# Designing a minibinder against MoaD

The target is the molybdenum cofactor biosynthesis protein MoaD from Halorhodospira halochloris, and the binder is an 89-residue miniprotein.

Target sequence: MSTTKEHIAVYIEFFGAFREYGTGVELSLESGCRAEQVKLALESTIGSGAANLLTHSVLADEEQILGPDWQLDKPAHLAILPPVSGG

Starting binder sequence: QNFAFPSIRGGKVEKKFRASLKVIIAYVEQNLKFLKENPDPSKPVTLDVPSKPEKSSPLYEVYYYEVEIPASEALEILEEHLKELKKLQ

Backbone model:
């Protein structure tokens, strides 16, 4: 049985420190992808310089902060929300 | 009972966010947690400060304004915002 599934469009809107990478990006990700996998795909797209920032950031949709149980099952518009920076 | 708004200079980009109150509160709580771990309250930090949310049932619309202010000011502003947000629940 194959676990490979159709790819689903995910738009990630950039907030805070992510603004230096643009307004947002669209990714094509496998159905069943978890929030941490989405963050890794985002890192691959915008570059490894964002790795630490991404580690401390959370993804959200309009209803929730995406937790470890979240899975991609339909087209999504997400926000990447970084922490306070500086210091 | 008004939300505190840092001074906004012309040309500064504000960003609209439409989400449940739960998400808006969670982001403020995340930033408060980070600020409480900051050892120097006078040190400047950069963060998104939310506007007063406008109801767009069943969601809310808020604008984020990126500001650079002392960590102690950020903490006071976000604590007040959190109190006001929780009244909307």
């Amino acid at each position: 049985m194959s676990t490979t599934k159709e790819h689903i469009a995910v738009y990630i809107e950039f907030f805070g420190a992510f603004r230096e990478y643009g307004t947002g990006v669209e990714l094509s990700l496998e159905s069943g992808c978890r929030a941490e996998q989405v963050k890794l795909a985002l890192e691959s797209t915008i570059g490894s310089g964002a790795a630490n920032l991404l580690t401390h950031s959370v993804l959200a949709d309009e209803e929730q902060i995406l937790g470890p149980d979240w899975q991609l099952d339909k087209p999504a518009h997400l926000a990447i929300l970084p922490p306070v920076s500086g210091g | 009972q008004n939300f505190a708004f840092p001074s906004i200079r012309g040309g500064k980009v504000e960003k609209k966010f439409r989400a449940s109150l739960k998400v808006i509160i969670a982001y403020v709580e995340q930033n408060l947690k980070f600020l409480k771990e900051n050892p120097d309250p006078s040190k400047p930090v950069t963060l998104d400060v939310p506007s007063k949310p406008e109801k767009s049932s069943p969601l809310y619309e808020v604008y984020y304004y990126e500001v650079e202010i002392p960590a102690s000011e950020a903490l006071e502003i976000l604590e007040e915002h959190l109190k006001e947000l929780k009244k909307l629940q």

The site on the target includes a hydrophobic patch (F15, V58, A79, L81), an acidic loop (D61 to E63) and the C-terminal tail (P82 to G87). The charged target residues E13 and R19 lie near F15. In the starting design, the binder's first strand reaches from the target's F15 to its acidic loop, its first helix runs from that loop to the tail, and its second strand lies along the tail.

All structures and binding outcomes here come from computation, not experiment. Each trial applies swaps to the reference, meaning the best design so far, which is initially the starting binder.

## Trial 1: A19P + L47P

With A19P + L47P, the modelled complex seems far more loosely bound. In the reference, binder A19 in the first strand rests against target E62, and binder L47 in the second rests against target V84. The prolines only graze these partners. The binder also shifts, and its K15 loses its hold on target E13 and F14. Proline lacks a backbone NH and fits poorly in strands, which may explain the displacement.

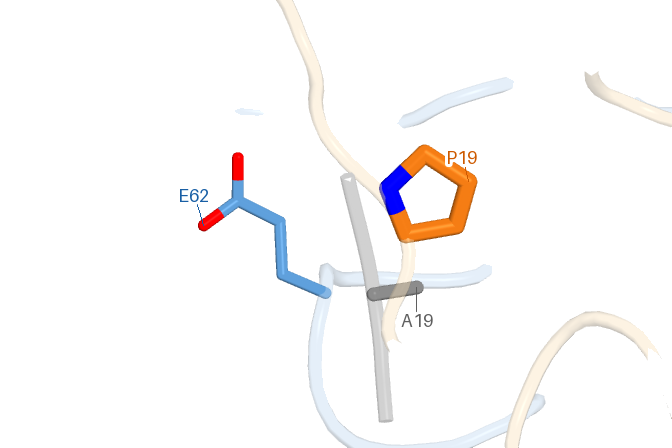
A19P beside target E62, with the old side chain in gray, the new one in orange and target residues in blue. The close-ups each come from a single predicted structure, whose polar contacts are dashed; the description keeps to bonds found in a majority of the models.

## Trial 2: A19R + L35Y

The binder is changed by A19R + L35Y, and the prediction is a severe impairment of binding. Arginine might seem a natural partner for target E62, but it is much longer than alanine. Tyrosine likewise enlarges the helix residue that meets target V84. Crowding is possible at either position, though no reliable bound structure emerges to show it.

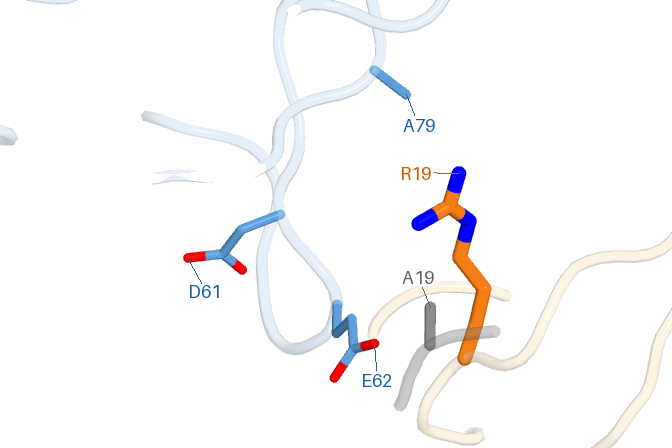
A19R with target D61, E62 and A79.

## Trial 3: A19L + L47I

Relative to the reference, A19L + L47I is predicted to make a much poorer binder. Binder L19 contacts target F15 instead of E62, and I47 scarcely reaches target V84. Binder F17 finds new neighbors, while K15 again loses its salt bridge to target E13 and its hydrogen bond to F14. Even swaps that stay hydrophobic appear able to unsettle the first strand.

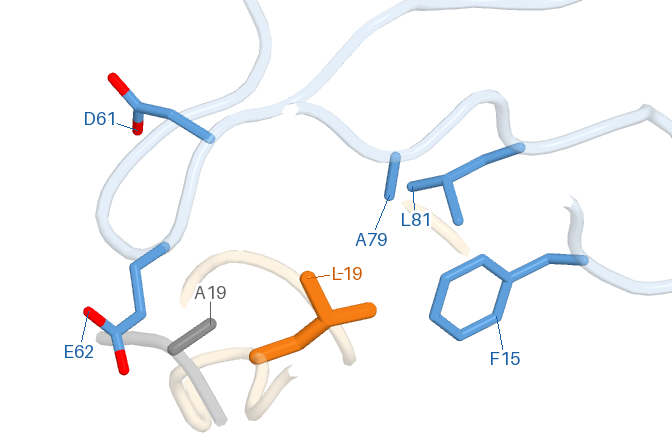
A19L with target F15, D61, E62, A79 and L81.

## Trial 4: S20Q + Q30H + F34K

The modelled interaction of the S20Q + Q30H + F34K variant loses much of the reference's strength. Binder S20, in a loop, normally hydrogen-bonds to the backbone of target E62 and E63. In the helix, Q30 only brushes the target, whereas F34 covers target P83 and V84. Lysine is a plausible misfit for that nonpolar surface, but the variant has no dependable placement to examine.

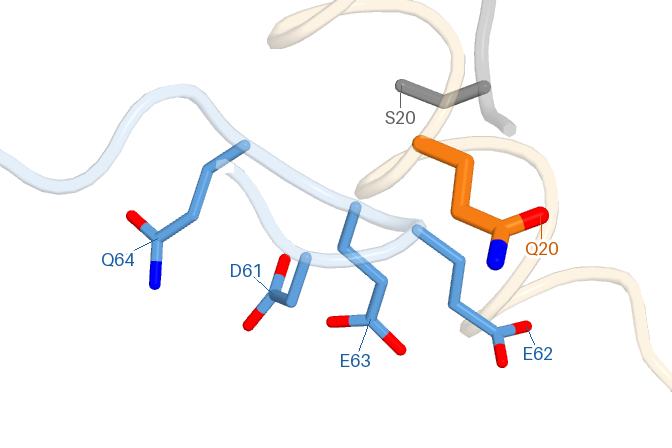
S20Q with target D61 to Q64, the variant superimposed on the reference's pose.

## Trial 5: K15Q + K22T + L35R

The predicted effect of K15Q + K22T + L35R on binding is a large reduction. Glutamine cannot reproduce the salt bridge from binder K15 to target E13, and arginine puts a charge where L35 meets the nonpolar target V84. Binder K22 has only a glancing contact with target E63 to lose. The first and last swaps seem the likelier causes, although the complex is too uncertain to tell.

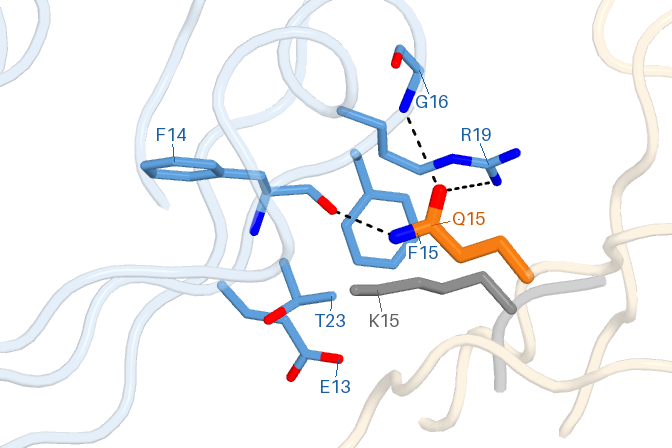
K15Q with target E13, F14, F15, G16, R19 and T23.

## Trial 6: P44I + D48E

One would expect the P44I + D48E variant to bind more tightly than the reference. Both swaps lie in the second strand. Binder E48 keeps the hydrogen bond to the backbone of target G16 and now also leans against that residue, although the salt bridge to target R19 is absent in this model.

Binder P44 only skims target G86 and G87, and I44 makes no lasting contact. Nearby, however, binder V45 gains contact with target S85, as does N31 with P83, while binder F17 trades target A79 for L81. Removing proline may let the strand settle along the tail, but the swaps are not tested separately. This variant becomes the reference.

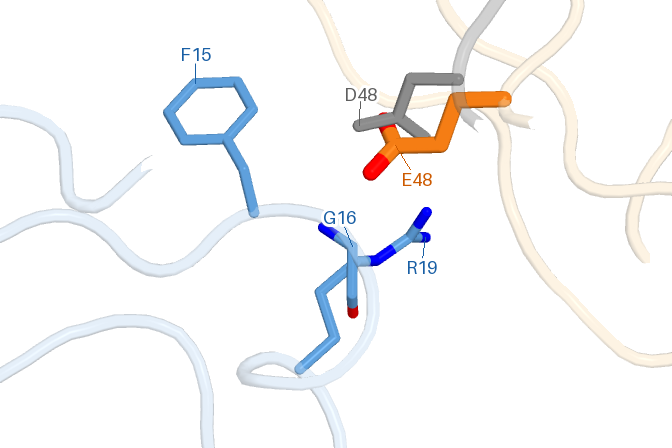
D48E with target F15, G16 and R19.

## Trial 7: A19Y + S20K + E66R

With A19Y + S20K + E66R, the complex is predicted to be far more loosely bound, and its arrangement is unresolved. Two small binder residues beside target E62 become large, while the swap in the fourth strand brings a positive charge near target R19. Crowding or repulsion could outweigh any attraction between the new lysine and the acidic loop.

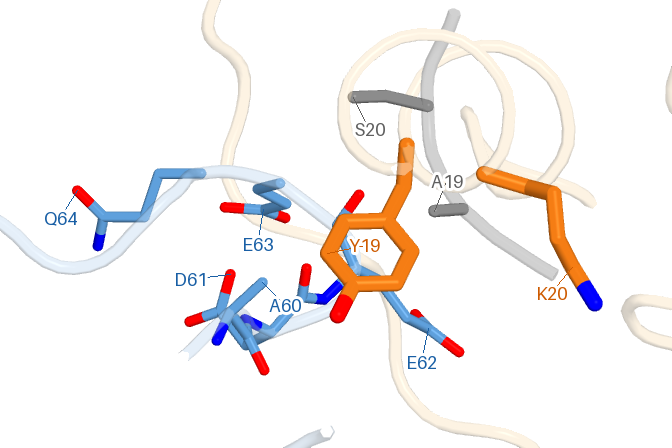
A19Y and S20K with target A60 to Q64, the variant superimposed on the reference's pose.

## Trial 8: S20G + V45I

The binder is changed by S20G + V45I, and a large impairment of binding is predicted. Binder G20 keeps the backbone-to-backbone hydrogen bond with target E62 but loses the serine side chain's bond to it. Binder I45 touches target V84 and S85, just as valine does. The lost hydroxyl and glycine's flexibility may matter, but the contacts do little to explain so large a drop.

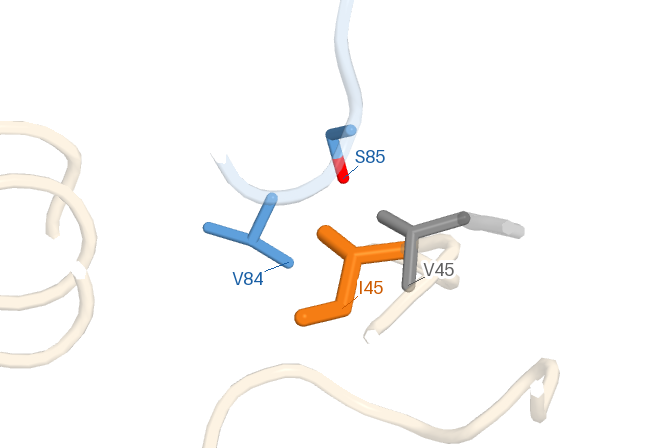
V45I with target V84 and S85.

## Trial 9: A26L + Y27F

Relative to the reference, A26L + Y27F gives a much poorer binder in the prediction, with no trustworthy bound structure. In the reference helix, A26 sits against target I65, while Y27 lies on target L81 and hydrogen-bonds to the backbone of P82. Leucine may be too large for its place, and phenylalanine lacks the hydroxyl for that bond.

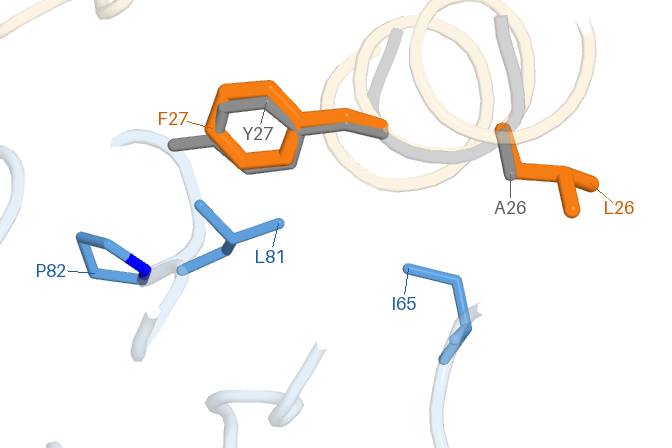
A26L and Y27F with target I65, L81 and P82.

## Trial 10: K15D + F17L + V45N

The modelled interaction of the K15D + F17L + V45N variant loses strength against the reference. Reversing the charge at binder position 15 exchanges a salt bridge to target E13 for one to R19. Binder L17 still touches target F15 and L81, and N45 bonds to the backbone of target S85 but leaves V84.

Elsewhere, binder R18 loses target E62, L47 loses V84, and E48 loses its hydrogen bond to G16. The new polar contacts apparently do not compensate.

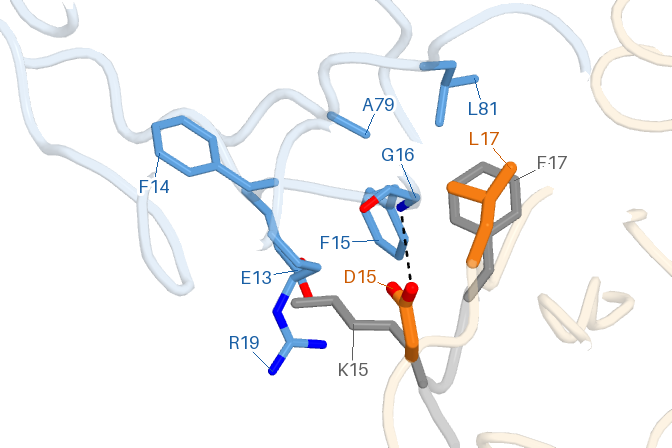
K15D and F17L with target E13 to G16, R19, A79 and L81.

## Trial 11: Y27F + V45I

The computed effect of Y27F + V45I on binding is a steep reduction. Binder F27 stays against target L81 but makes no hydrogen bond to P82. Binder I45 keeps target V84 and loses S85, and binder F17 leaves target L81. New hydrogen bonds from binder S20 and Q30 do not rescue the variant. The missing tyrosine hydroxyl is a reasonable suspect, but V45I also appears in trial 8, so neither swap can be singled out.

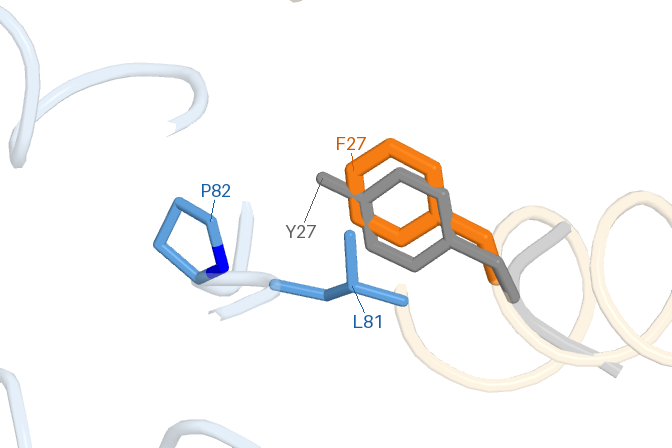
Y27F with target L81 and P82.

## Trial 12: V23Y + L47R + L59F

One would expect the V23Y + L47R + L59F variant to bind far more weakly than the reference. Binder V23 in the helix nestles against target E63 and Q64, and L59 in the fourth strand meets target E62. Both become bulky aromatics, while arginine replaces a nonpolar partner of target V84. Any of these could spoil the fit, and no credible docked structure distinguishes them.

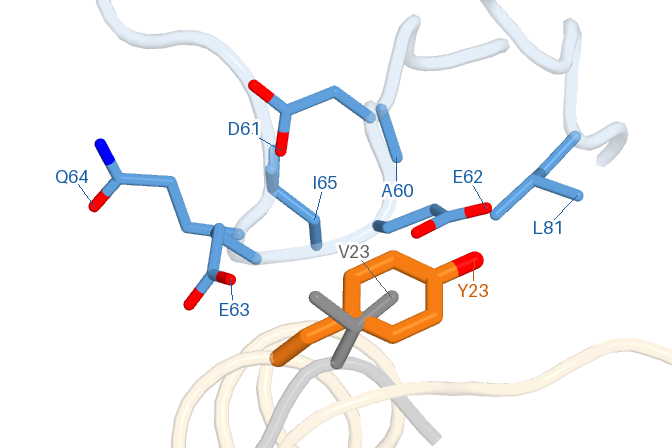
V23Y with target A60 to I65 and L81.

## Trial 13: S20H + Y27M

With S20H + Y27M, the modelled complex seems much more loosely bound. Binder H20 retains the backbone pairing with target E62 and touches E63, but loses serine's side-chain hydrogen bond. Binder M27 reaches target L81 without bonding to P82. Further along the helix, N31 loses its packing against target P83 and F34 against V84, suggesting a looser grip on the tail. The salt bridge from binder R18 to target E62 also disappears.

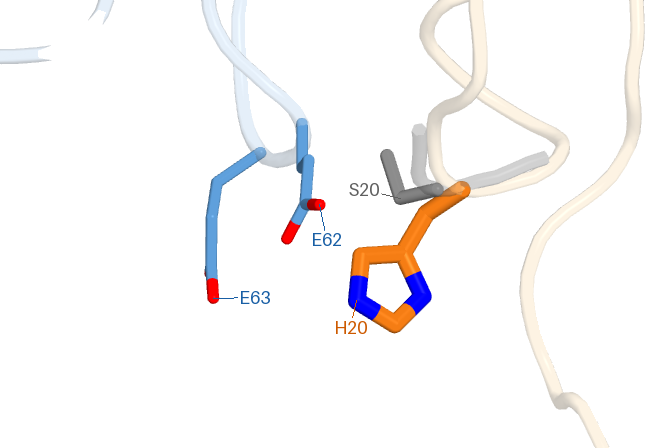
S20H with target E62 and E63.

## Trial 14: K22G + Q30F

The binder is changed by K22G + Q30F, and the prediction is enhanced binding. Both positions are in the first helix. Binder Q30 contacts target V58, whereas F30 spans V58 and P83, placing an aromatic ring on a nonpolar surface. Glycine at binder position 22 gives up only a marginal contact with target E63.

Binder K43 gains contact with target G86, though F17 loses target L81 and N31 packs less against the tail. The new ring is the likelier source of the gain, but it is not tested alone. This variant becomes the reference.

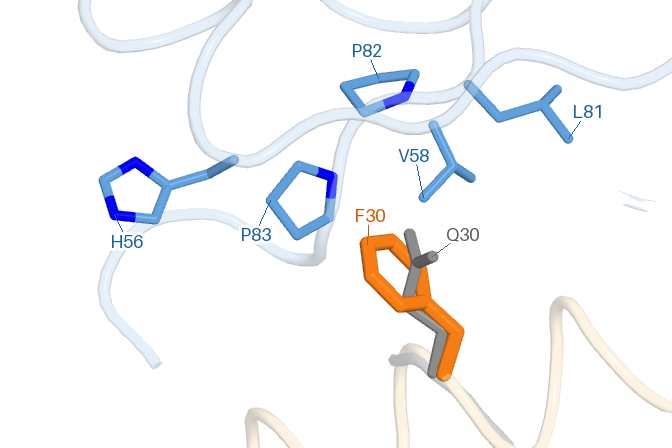
Q30F with target H56, V58, L81, P82 and P83.

## Trial 15: F17M + Y27M

Relative to the reference, F17M + Y27M is predicted to make a far poorer binder. Binder M17 keeps target F15 but loses A79, and M27 keeps target L81 but loses both packing and hydrogen bonding to P82. Binder R18 also loses its salt bridge to target E62. Flexible methionines appear to cover this patch less well than the rings they replace.

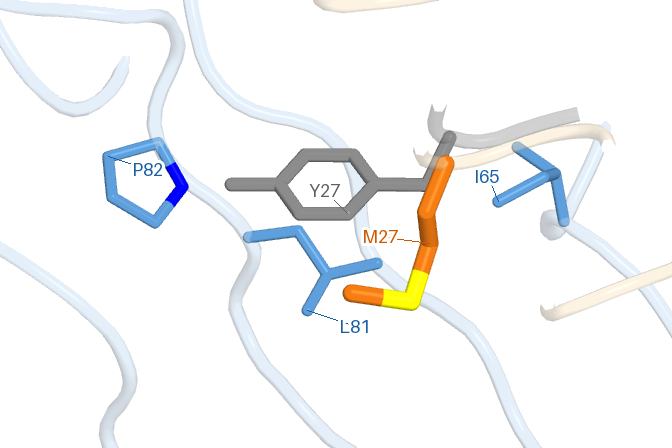
Y27M with target I65, L81 and P82.

## Trial 16: P39R + T46S + L59K

The modelled interaction of the P39R + T46S + L59K variant gains strength over the reference. Binder K59 preserves leucine's contact with target E62 and adds a salt bridge to E63. Lysine suits this spot because its hydrocarbon stem can pack while its charged tip reaches the acidic loop.

Binder S46 keeps the backbone pairing with target S85, and loop position 39 has no persistent target contact before or after. Binder Y64 and E66 engage target R19 more closely, while A26 leaves target I65. The salt bridge offers the most direct explanation, though all three swaps arrive together. This variant becomes the reference.

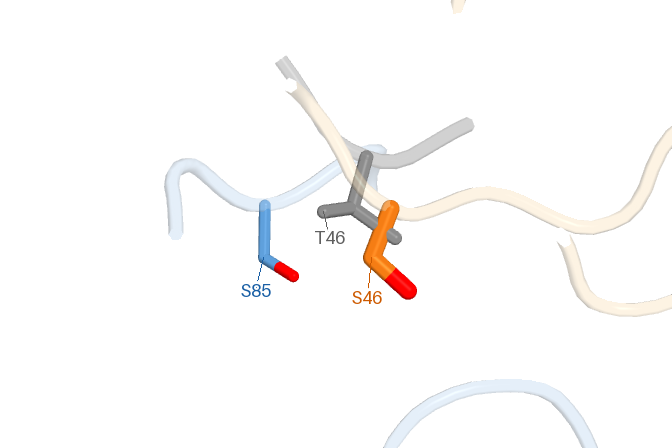
T46S with target S85.

## The resulting design

The best design comes from trial 16 and carries K22G + Q30F + P39R + P44I + T46S + D48E + L59K. It is predicted to bind far better than the starting binder, and its interface is modelled with confidence. In this final model, binder I44 pairs with the backbone of target G87, and binder E48 forms a salt bridge with target R19.

Final binder sequence: QNFAFPSIRGGKVEKKFRASLGVIIAYVEFNLKFLKENRDPSKIVSLEVPSKPEKSSPKYEVYYYEVEIPASEALEILEEHLKELKKLQ

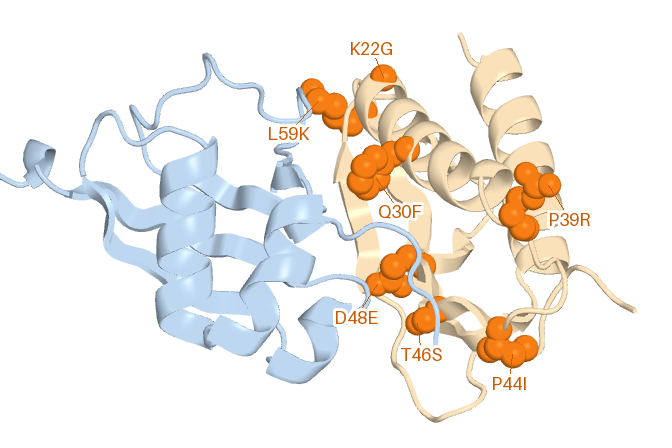
The whole final complex, with the target in pale blue, the binder in pale orange and side chains that differ from the start as orange spheres.

## What this target wants from a binder

Every trial combines swaps, so preferences at individual positions are inferences.

Along the target's hydrophobic patch and tail, the predictions favor aromatic rings at binder positions 17, 27, 30 and 34. Tyrosine suits position 27 because it both covers target L81 and bonds to the backbone of P82. Binder F34, L35, V45 and L47 give target V84 nonpolar surroundings, while N31 bonds to its backbone. The binder's second strand pairs with the tail through positions 44 and 46, and appears best kept free of proline.

At the target's acidic loop, the predictions favor small residues close in, namely binder A19, S20 and V23, with positive charge supplied by R18 and K59. On the other side of the site, they favor binder K15 facing target E13, and binder E48 beside target G16 and R19.

The changes to avoid, according to the predictions, are bulk at binder positions 19, 20 and 23, loss of the hydroxyl at 20 or 27, loss of the positive charge at 15, and charged or polar replacements around target V84. Even conservative swaps such as V45I and L47I appear only in variants predicted to bind much more weakly.